# Review of a minibinder against a hemerythrin family protein

The starting design was a 78-residue helical minibinder that lay with its first and fourth helices against a largely helical face of a Desulfomicrobiaceae hemerythrin family protein.

Target sequence: MLQSFPVEWEPHFATGIPSVDEQHQKLIAILNDLAATVEAGPTHKQLLDIVAQLADYAQYHFADEERIMEAMDYAEMDEHRLEHQTFINQIELFDLDAILATEGLAAEMLHYLKTWLCDHILGIDQRLGQAWARHHATGREAT

Starting binder: MTERQREILELLKENMRQLIARNPRFGRLSEGFDFDSDEAEERLIARLEEEAKDDPDLARYAEKFKPMMDDQRWLRRQ

Structure prediction before any mutation:
């Protein structure tokens, strides 16, 4: 039993950027689907498909965040982009055959993904949300 | 470097270690590699490029490794 799943959305996860918050909820939903897939004893294709879905959506979401950061001339953009890259790198490095064949490796994969995503949302993305709110307040005061 | 930059750097190093572990020849070429030395990085890349000329599998790993090394080097210089 994967005791740390499903991950539940909490109000304090919100960055205040509506599109980012919607995408974070979708990422959490895909991660929960991956956990359910692992629990069900998947085929290699079933596992590959849901991992690919997670990777594809994460790349889309990161590109959207990076566009927002670029539009704001966000000071931490380069570091934020590199943190995004570590997640994508790790997903590409998971050995799905080993994960299916070796007890404990699926749980390690799920723990990494959950920890990374929650720490990213609650850490660096909260700072992005704060900067976004300040940027909008300043822009509205300027004519 | 900030504490956050150090955390990201360690994640990049871990990505690179896992990539090295996927290919035994790459593992042997990188034995004792110093992730914190620009000279070690330059030597490893040059050695990988030379050895990859007759090894398409190693060439694929070198292609993935170079961007990770570039990112790690950029971050160290901050």
């Amino acid at each position: 039993m994967l005791q740390s799943f499903p991950v539940e959305w909490e109000p304090h996860f919100a960055t205040g950027i509506p599109s980012v918050d919607e995408q974070h909820q979708k990422l959490i939903a895909i991660l929960n689907d991956l956990a359910a897939t692992v629990e069900a004893g998947p085929t290699h294709k079933q596992l590959l498909d849901i991992v690919a879905q997670l990777a594809d959506y994460a790349q889309y979401h990161f590109a959207d965040e990076e566009r927002i950061m670029e539009a704001m001339d966000y000071a931490e953009m380069d570091e934020h982009r590199l943190e995004h890259q570590t997640f994508i790198n790790q997903i590409e490095l998971f050995d799905l055959d080993a994960i299916l064949a070796t007890e404990g490796l699926a749980a390690e994969m799920l723990h990494y993904l959950k920890t990374w995503l929650c720490d990213h949302i609650l850490g660096i993305d909260q700072r992005l949300g704060q900067a976004w709110a300040r940027h909008h307040a300043t822009g509205r005061e300027a004519t | 470097m900030t504490e956050r930059q150090r955390e990201i750097l360690e994640l990049l190093k871990e990505n690179m270690r896992q990539l090295i572990a996927r290919n035994p020849r790459f593992g042997r070429l990188s034995e004792g590699f110093d992730f914190d030395s620009d000279e070690a990085e330059e030597r490893l890349i040059a050695r990988l490029e030379e050895e990859a000329k007759d090894d398409p599998d190693l060439a694929r790993y070198a292609e993935k490794f170079k961007p990770m090394m570039d990112d790690q080097r950029w971050l160290r210089r901050q």

On binder helix 1, Arg4 and Gln5 met the target's acidic Glu83 and Glu79, while Ile8 rested against both and against target Leu82. Binder Leu11 and Leu12 covered target Thr86, Asn15 and Gln18 hydrogen-bonded to target Asn89 and Gln90, and Leu19 and Arg22 reached target Leu93. On helix 4, Met68 touched target Asn89, and Asp71, Trp74 and Leu75 surrounded target Leu82.

All structures and binding outcomes here are in silico predictions, not measurements. Each mutant was compared with the baseline, the best design up to that point. Residues belong to the binder unless marked as the target's.

## 1. p.Arg25Lys

This mutant outperformed the starting design in silico and became the baseline. The mutation kept a positive charge on helix 2, where neither side chain had a lasting contact with the target, so the contacts did not explain the gain.

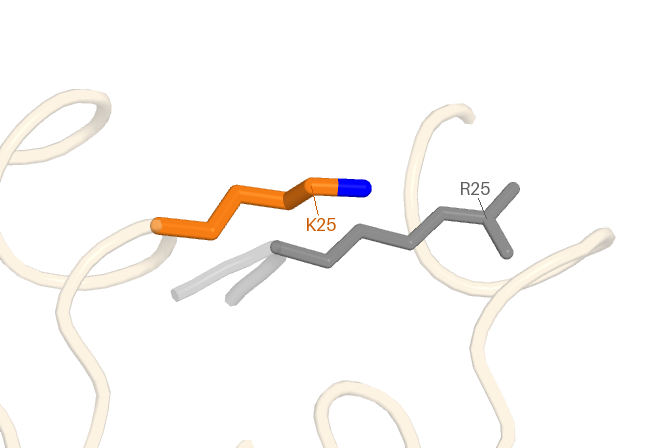
Close-up of p.Arg25Lys, with the old side chain gray and the new one orange; target residues, blue in these close-ups, are too distant to appear. In every panel, a dashed line is a polar contact in that particular model; some don't hold up in repeat predictions, and the text doesn't count them.

## 2. p.Tyr61Asp

The mutant ranked level with the baseline and was not kept. Neither the aromatic ring nor the acid at this helix 4 position engaged the target consistently.

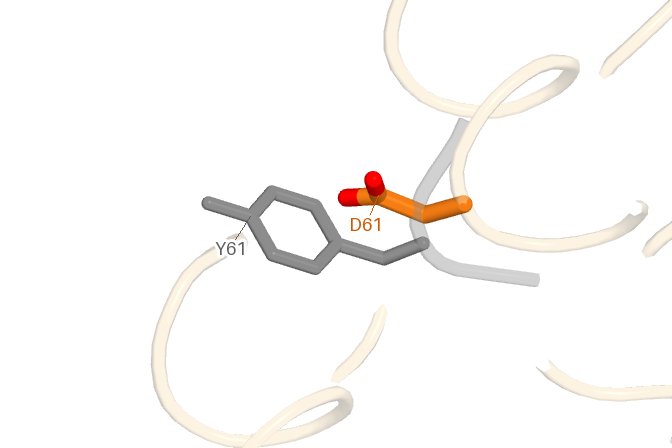
Close-up of p.Tyr61Asp, with no target residue in range.

## 3. p.Leu11Arg/p.Asn15Ala/p.Ser37Asp

These mutations ranked far lower, leaving no reliably predicted pose. Leu11 had lain against target Thr86 and Trp116, a snug setting for a long, charged arginine. Alanine could not reproduce Asn15's hydrogen bonds to target Asn89 and the Thr86 backbone. Either change seemed a likelier cause than loop position 37, away from the interface.

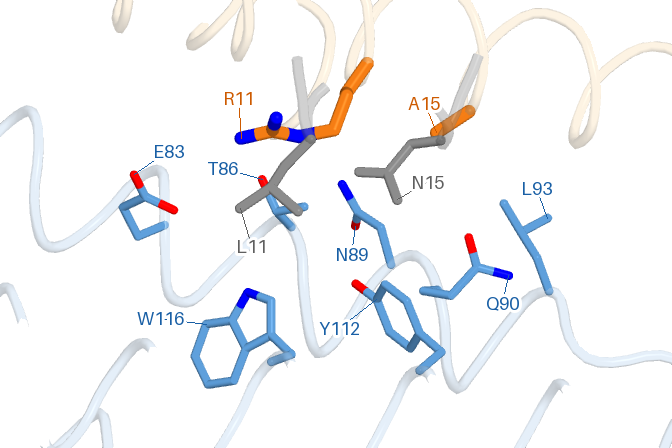
p.Asn15Ala and p.Leu11Arg near target Thr86, Asn89 and Trp116.

## 4. p.Arg4Gly/p.Asn15Gly/p.Gln18Glu/p.Asp71Leu

The mutant was expected to be a much weaker binder, and its placement was uncertain. The glycines removed the side chains that paired with target Glu83 and Asn89, and may also have loosened helix 1. Gln18, the partner of target Gln90, became acidic, while position 71 became hydrophobic beside target Leu82. These effects could not be separated.

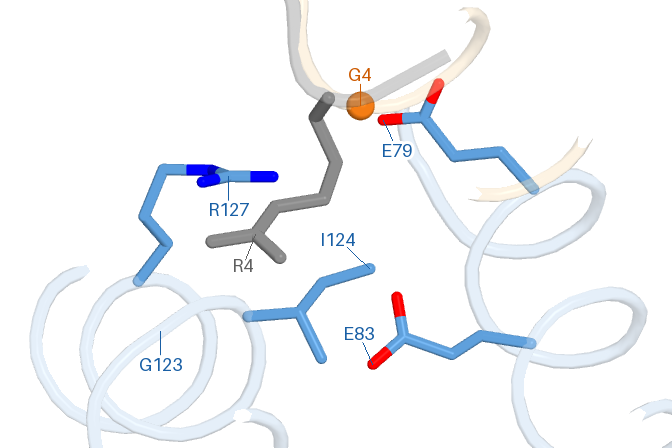
p.Arg4Gly overlaid on the baseline pose, near target Glu79, Glu83, Ile124 and Arg127.

## 5. p.Ile8Thr/p.Leu11Tyr/p.Arg22Ile/p.Met68Glu

This combination underperformed badly in silico, without a dependable pose. Threonine offered less nonpolar surface to target Leu82, and tyrosine may have crowded target Thr86. Isoleucine lacked the side-chain donor with which Arg22 had bonded to the target's Leu93 backbone, and glutamate put a charge where Met68 had leaned on target Asn89.

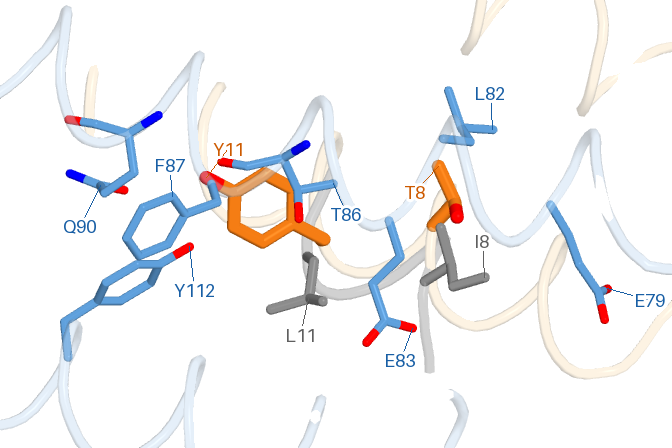
p.Leu11Tyr and p.Ile8Thr overlaid on the baseline pose, near target Leu82, Glu83 and Thr86.

## 6. p.Asp71Phe

This single mutation ranked far lower. The ring kept contact with target Leu82 and added target Gln85, but the binder shifted. Met16 and Met68 now touched target Leu93, and Tyr61 hydrogen-bonded to target Asp95. At the other end, Gln5 lost its hydrogen bond to target Glu79, and Arg4 moved away from target Ile124 and the like-charged Arg127. The ring was probably too bulky for the original pose, and the new contacts did not compensate.

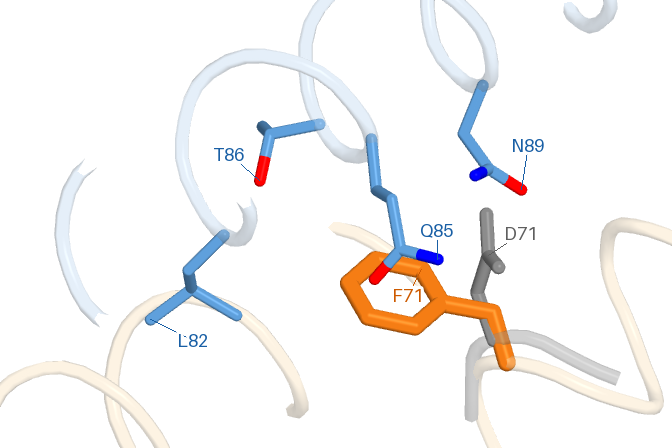
p.Asp71Phe near target Leu82, Gln85, Thr86 and Asn89, with the old binder overlaid on the new pose.

## 7. p.Leu19Ser/p.Lys64Glu/p.Asp71Glu

A much weaker binder was expected from this mutant, which the model could not place reliably. Serine gave up Leu19's hydrophobic contact with target Leu93. Lys64 had only grazed target Glu92, but reversing its charge could have introduced repulsion. The longer acid at 71 may also have fitted poorly against target Leu82.

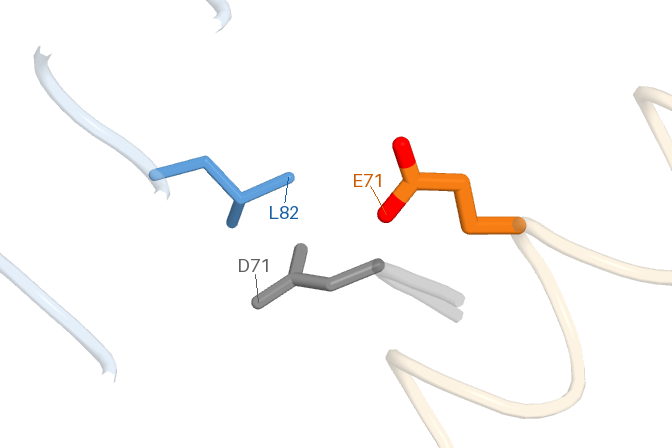
p.Asp71Glu overlaid on the baseline pose, beside target Leu82.

## 8. p.Gln5Tyr/p.Gln18His/p.Trp74Tyr

The mutant fell far down the ranking, with no trustworthy pose. Rigid rings replaced the flexible glutamines that had hydrogen-bonded to target Glu79 and Gln90, perhaps spoiling that geometry. Tyrosine also offered less surface than Trp74 had spread over target Asp78 and Leu82.

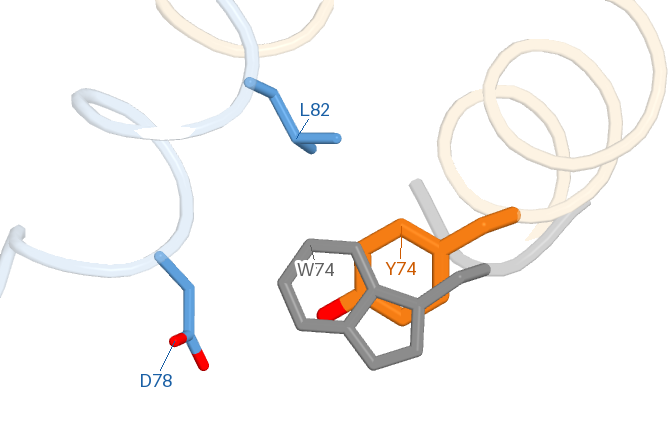
p.Trp74Tyr beside target Asp78 and Leu82.

## 9. p.Thr2Val/p.Arg4Ala/p.Gln18Asn/p.Arg22Glu

In silico, this set underperformed by a wide margin and gave no clear docking. Thr2 had no regular target partner, but alanine removed Arg4's salt bridge to target Glu83. Asparagine shortened the reach toward target Gln90, and glutamate could not donate Arg22's hydrogen bond to the target's Leu93 backbone. Losing both arginines plausibly hurt on this acidic surface.

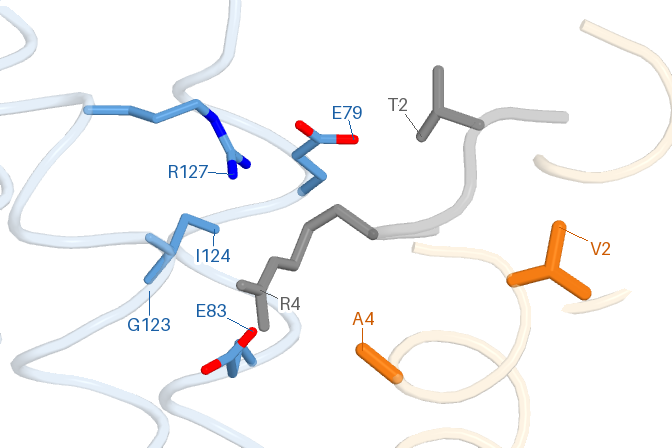
p.Arg4Ala and p.Thr2Val overlaid on the baseline pose, near target Glu79, Glu83 and Ile124.

## 10. p.Ile8Met/p.Leu19Met/p.Arg22Gln/p.Met68Ser

The mutant ranked far below the baseline, its pose unresolved. The methionines kept nonpolar character against target Leu82 and Leu93 but traded branched shapes for flexible chains. Shorter residues at 22 and 68 may have fallen short of target Leu93 and Asn89. Staying hydrophobic at 8 and 19 was not enough in this combination.

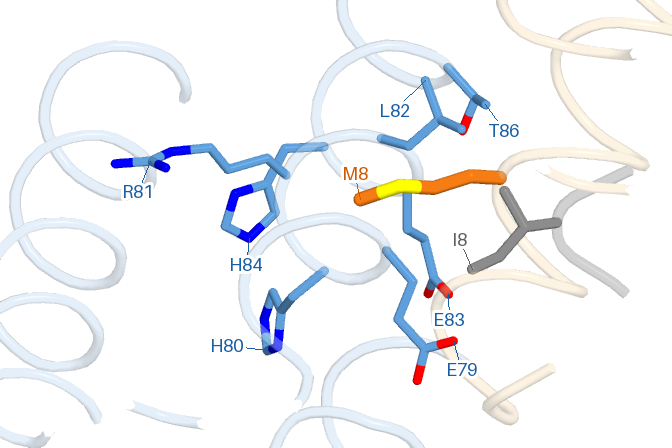
p.Ile8Met overlaid on the baseline pose, near target Glu79, Leu82 and Glu83.

## 11. p.Leu11Ala/p.Tyr61Asp/p.Asp71Asn

This mutant was expected to be a stronger binder and became the baseline. Ala11 still touched target Thr86 but no longer Trp116, and Asn71 stayed against target Leu82 without a charge. Gln18 and Arg22 settled onto target Leu93, although Asn15 lost its bond to the target's Thr86 backbone.

Since p.Tyr61Asp alone had been neutral, the other mutations were the likelier contributors. Alanine may have let helix 1 seat better, and asparagine may have eased the cost of placing a charge beside a leucine. Neither was tested alone.

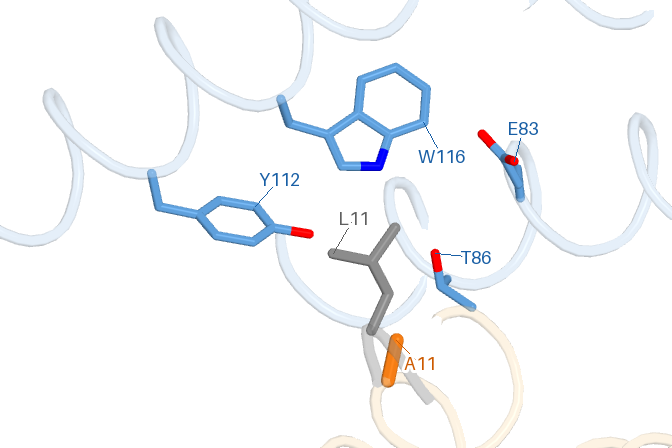
p.Leu11Ala near target Glu83, Thr86, Tyr112 and Trp116.

## 12. p.Gln72Leu

The ranking was essentially unchanged, and the baseline stayed. Neither residue at this helix 4 position held a contact with the target. Asn15 gained packing against target Thr86 while Leu12 lost it, with no evident net benefit.

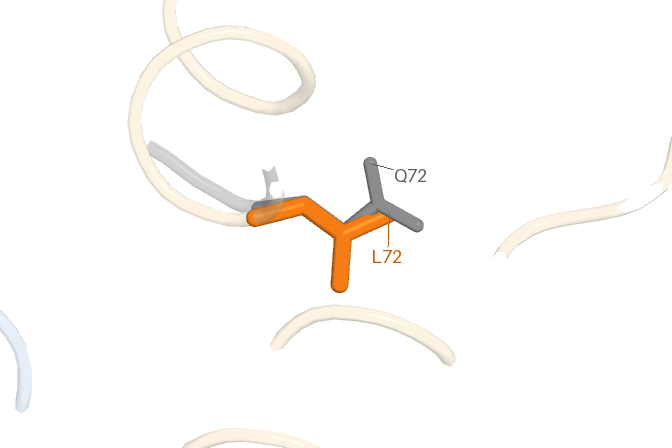
Close-up of p.Gln72Leu, with no target residue in range.

## 13. p.Arg4Gln/p.Ile8Lys/p.Asn15Gln/p.Leu75His

This mutant underperformed heavily in silico and lacked a credible pose. In the baseline, Arg4 formed salt bridges with target Glu76, Glu79 and Glu83, which neutral glutamine could not replace. Lysine and histidine brought polar groups to the nonpolar contacts around target Leu82, and the longer amide at 15 may have overshot target Asn89.

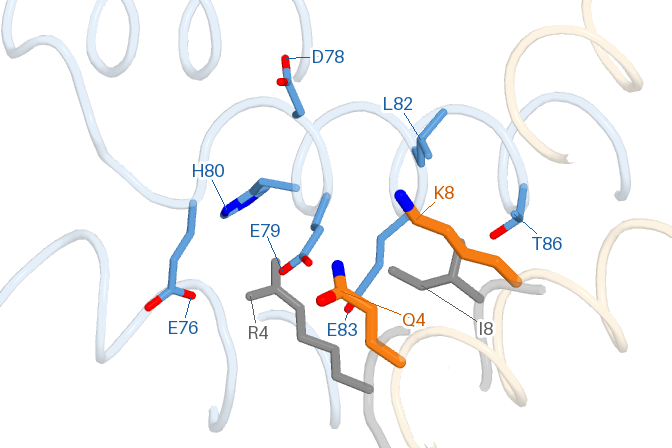
p.Arg4Gln and p.Ile8Lys overlaid on the baseline pose, near target Glu76, Glu79, Leu82 and Glu83.

## 14. p.Gln5Tyr/p.Ile8Val/p.Asn15Thr/p.Arg22His

These mutations ranked far lower, and no binding mode was predicted with confidence. Tyrosine replaced the amide bonded to target Glu79, and valine trimmed the packing against target Leu82. Threonine and histidine had less reach toward target Asn89 and Leu93, respectively. Several modest losses may have added up.

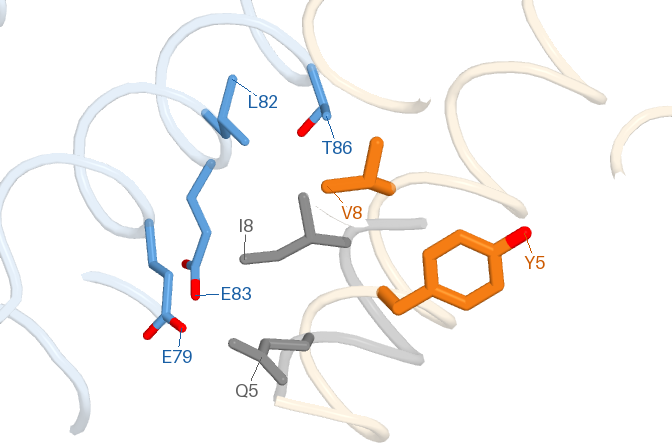
p.Ile8Val and p.Gln5Tyr overlaid on the baseline pose, near target Glu79, Leu82 and Glu83.

## 15. p.Ile8His

With this mutation alone, the design was expected to be a far weaker binder and lost its well-defined pose. Ile8 had nestled among target Glu79, Leu82 and Glu83, presumably against the glutamates' nonpolar stems. A flat, polar ring apparently could not fill that space. The result suggested that the fit at position 8 may have contributed to earlier losses too.

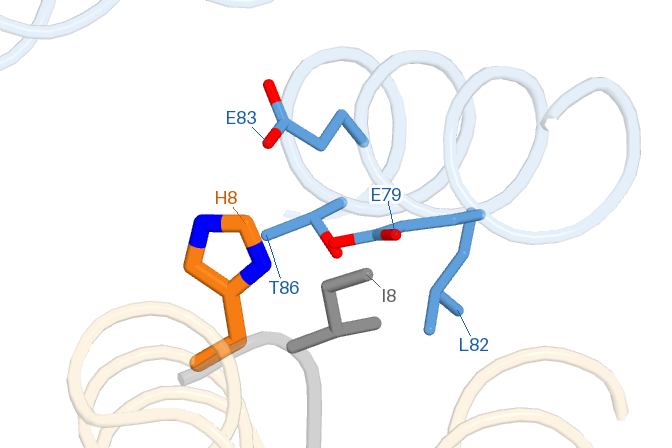
p.Ile8His among target Glu79, Leu82, Glu83 and Thr86.

## 16. p.Arg4Glu/p.Ile8Lys/p.Gln18Phe/p.Leu75Gly

The mutant ranked far beneath the baseline and could not be docked convincingly. Glutamate at 4 likely repelled target Glu76, Glu79 and Glu83, and lysine displaced the sensitive Ile8. Phenylalanine could not hydrogen-bond to target Gln90, while glycine removed Leu75's cover over target Leu82.

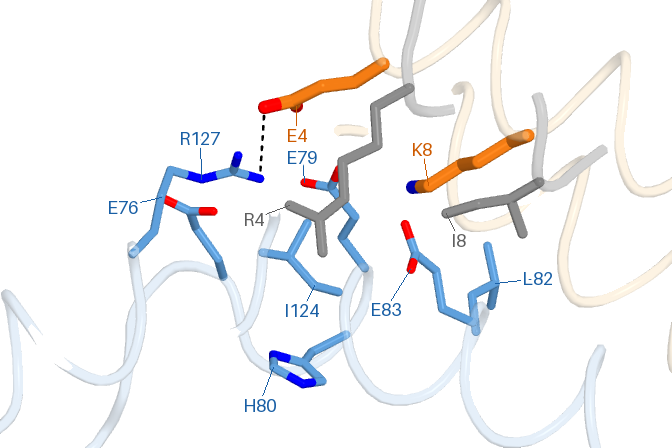
p.Arg4Glu and p.Ile8Lys near target Glu76, Glu79, Leu82 and Glu83.

## 17. p.Gln5Asn/p.Asn15His/p.Arg22Gln

Here the mutant underperformed sharply in silico, with its position on the target in doubt. All the replacements were polar, but they changed the reach or shape of the residues meeting target Glu79, Asn89 and Leu93, respectively. Geometry therefore seemed to matter as well as polarity.

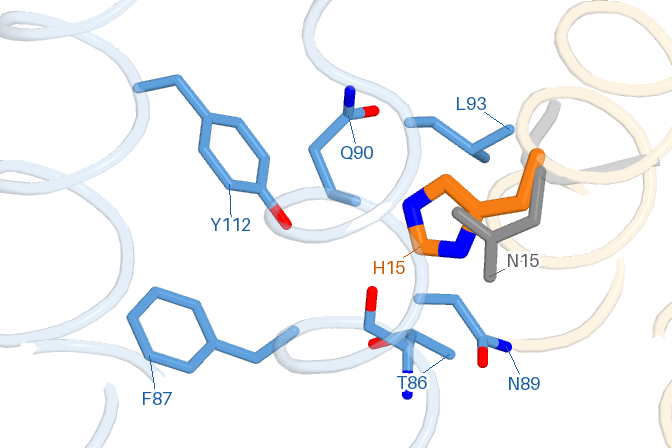
p.Asn15His overlaid on the baseline pose, near target Thr86, Asn89 and Gln90.

## 18. p.Leu12Ile/p.Gly27Ala/p.Glu42Arg/p.Gln72Leu

This mutant ranked higher and became the baseline. Ile12 only brushed target Thr86, where Leu12 had packed, and the other mutated positions made no persistent target contact. Asn71, however, gained a hydrogen bond to target Gln85. Ala27 may have stiffened helix 2, and Arg42 on helix 3 may have improved the charge balance with the acidic target. p.Gln72Leu had been neutral alone, and no single mutation could be credited.

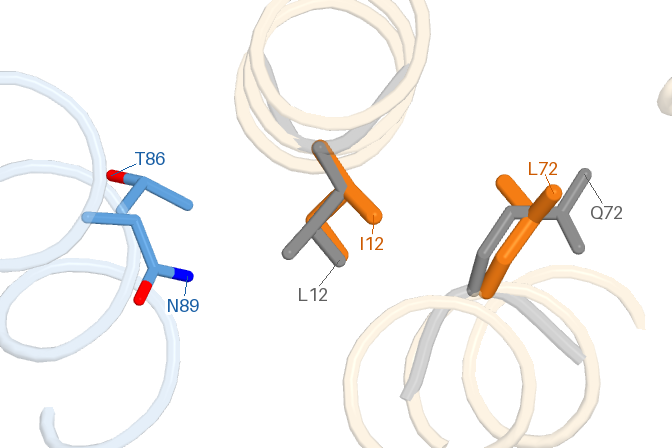
p.Leu12Ile and p.Gln72Leu, with target Thr86 and Asn89.

## 19. p.Ala11Met/p.Asn15Ala/p.Arg22Tyr

A far weaker binder was expected, and the predicted pose was unreliable. Methionine restored bulk against target Thr86, while alanine removed Asn15's hydrogen bonds to target Asn89 and the Thr86 backbone. Tyrosine replaced Arg22's flexible chain on target Leu93. The individual effects were not isolated.

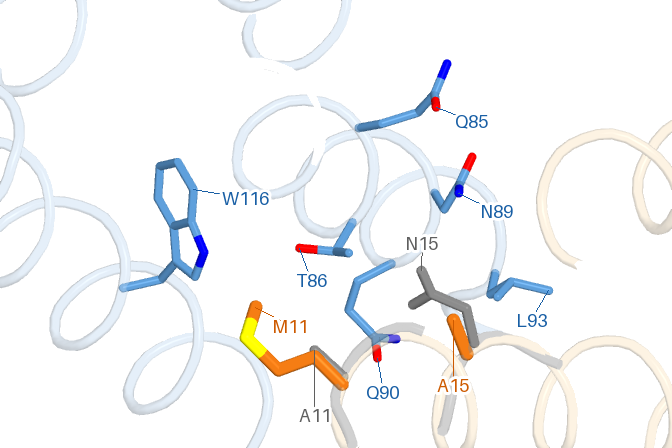
p.Asn15Ala and p.Ala11Met overlaid on the baseline pose, near target Thr86, Asn89 and Trp116.

## The final design and what the target wants

The best design was mutant 18, which ranked far above the start and had a confidently predicted interface. It carried p.Leu11Ala/p.Leu12Ile/p.Arg25Lys/p.Gly27Ala/p.Glu42Arg/p.Tyr61Asp/p.Asp71Asn/p.Gln72Leu.

Final binder: MTERQREILEAIKENMRQLIARNPKFARLSEGFDFDSDEAERRLIARLEEEAKDDPDLARDAEKFKPMMDNLRWLRRQ

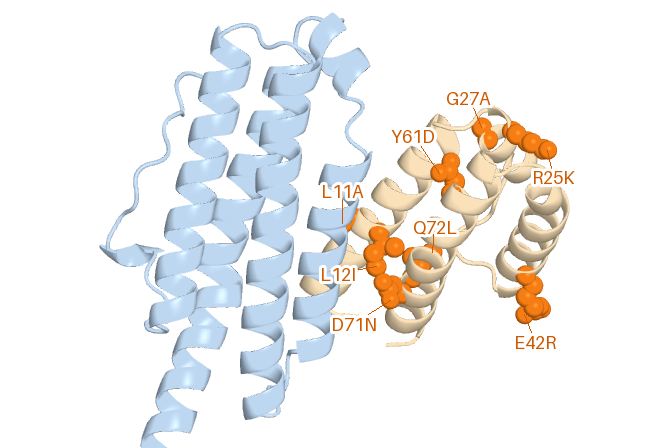
The final complex, with the target pale blue, the binder pale orange and the side chains that differ from the start as orange spheres.

The predictions favored positive charge facing the target's acids: Arg4 against target Glu76, Glu79 and Glu83, and Lys64, which ended in a salt bridge with target Glu92. They favored nonpolar cover of target Leu82 by Ile8, Trp74 and Leu75, and of target Leu93 by Leu19 and the long chain of Arg22. Neutral amides supplied the hydrogen bonds: Gln5 to target Glu79, Asn15 to target Asn89 and the Thr86 backbone, Gln18 to target Gln90, and Asn71 to target Gln85. Small Ala11 sufficed against target Thr86, and Met68 lay against target Asn89.

The clearest things to avoid, each isolated by a single mutation, were histidine at 8 and phenylalanine at 71. Replacing Arg4, Asn15, Gln18 or Arg22 always accompanied a large drop, though only in combinations. The predictions favored keeping those contacts, using compact side chains at 11 and 71, and exploring positions away from the interface.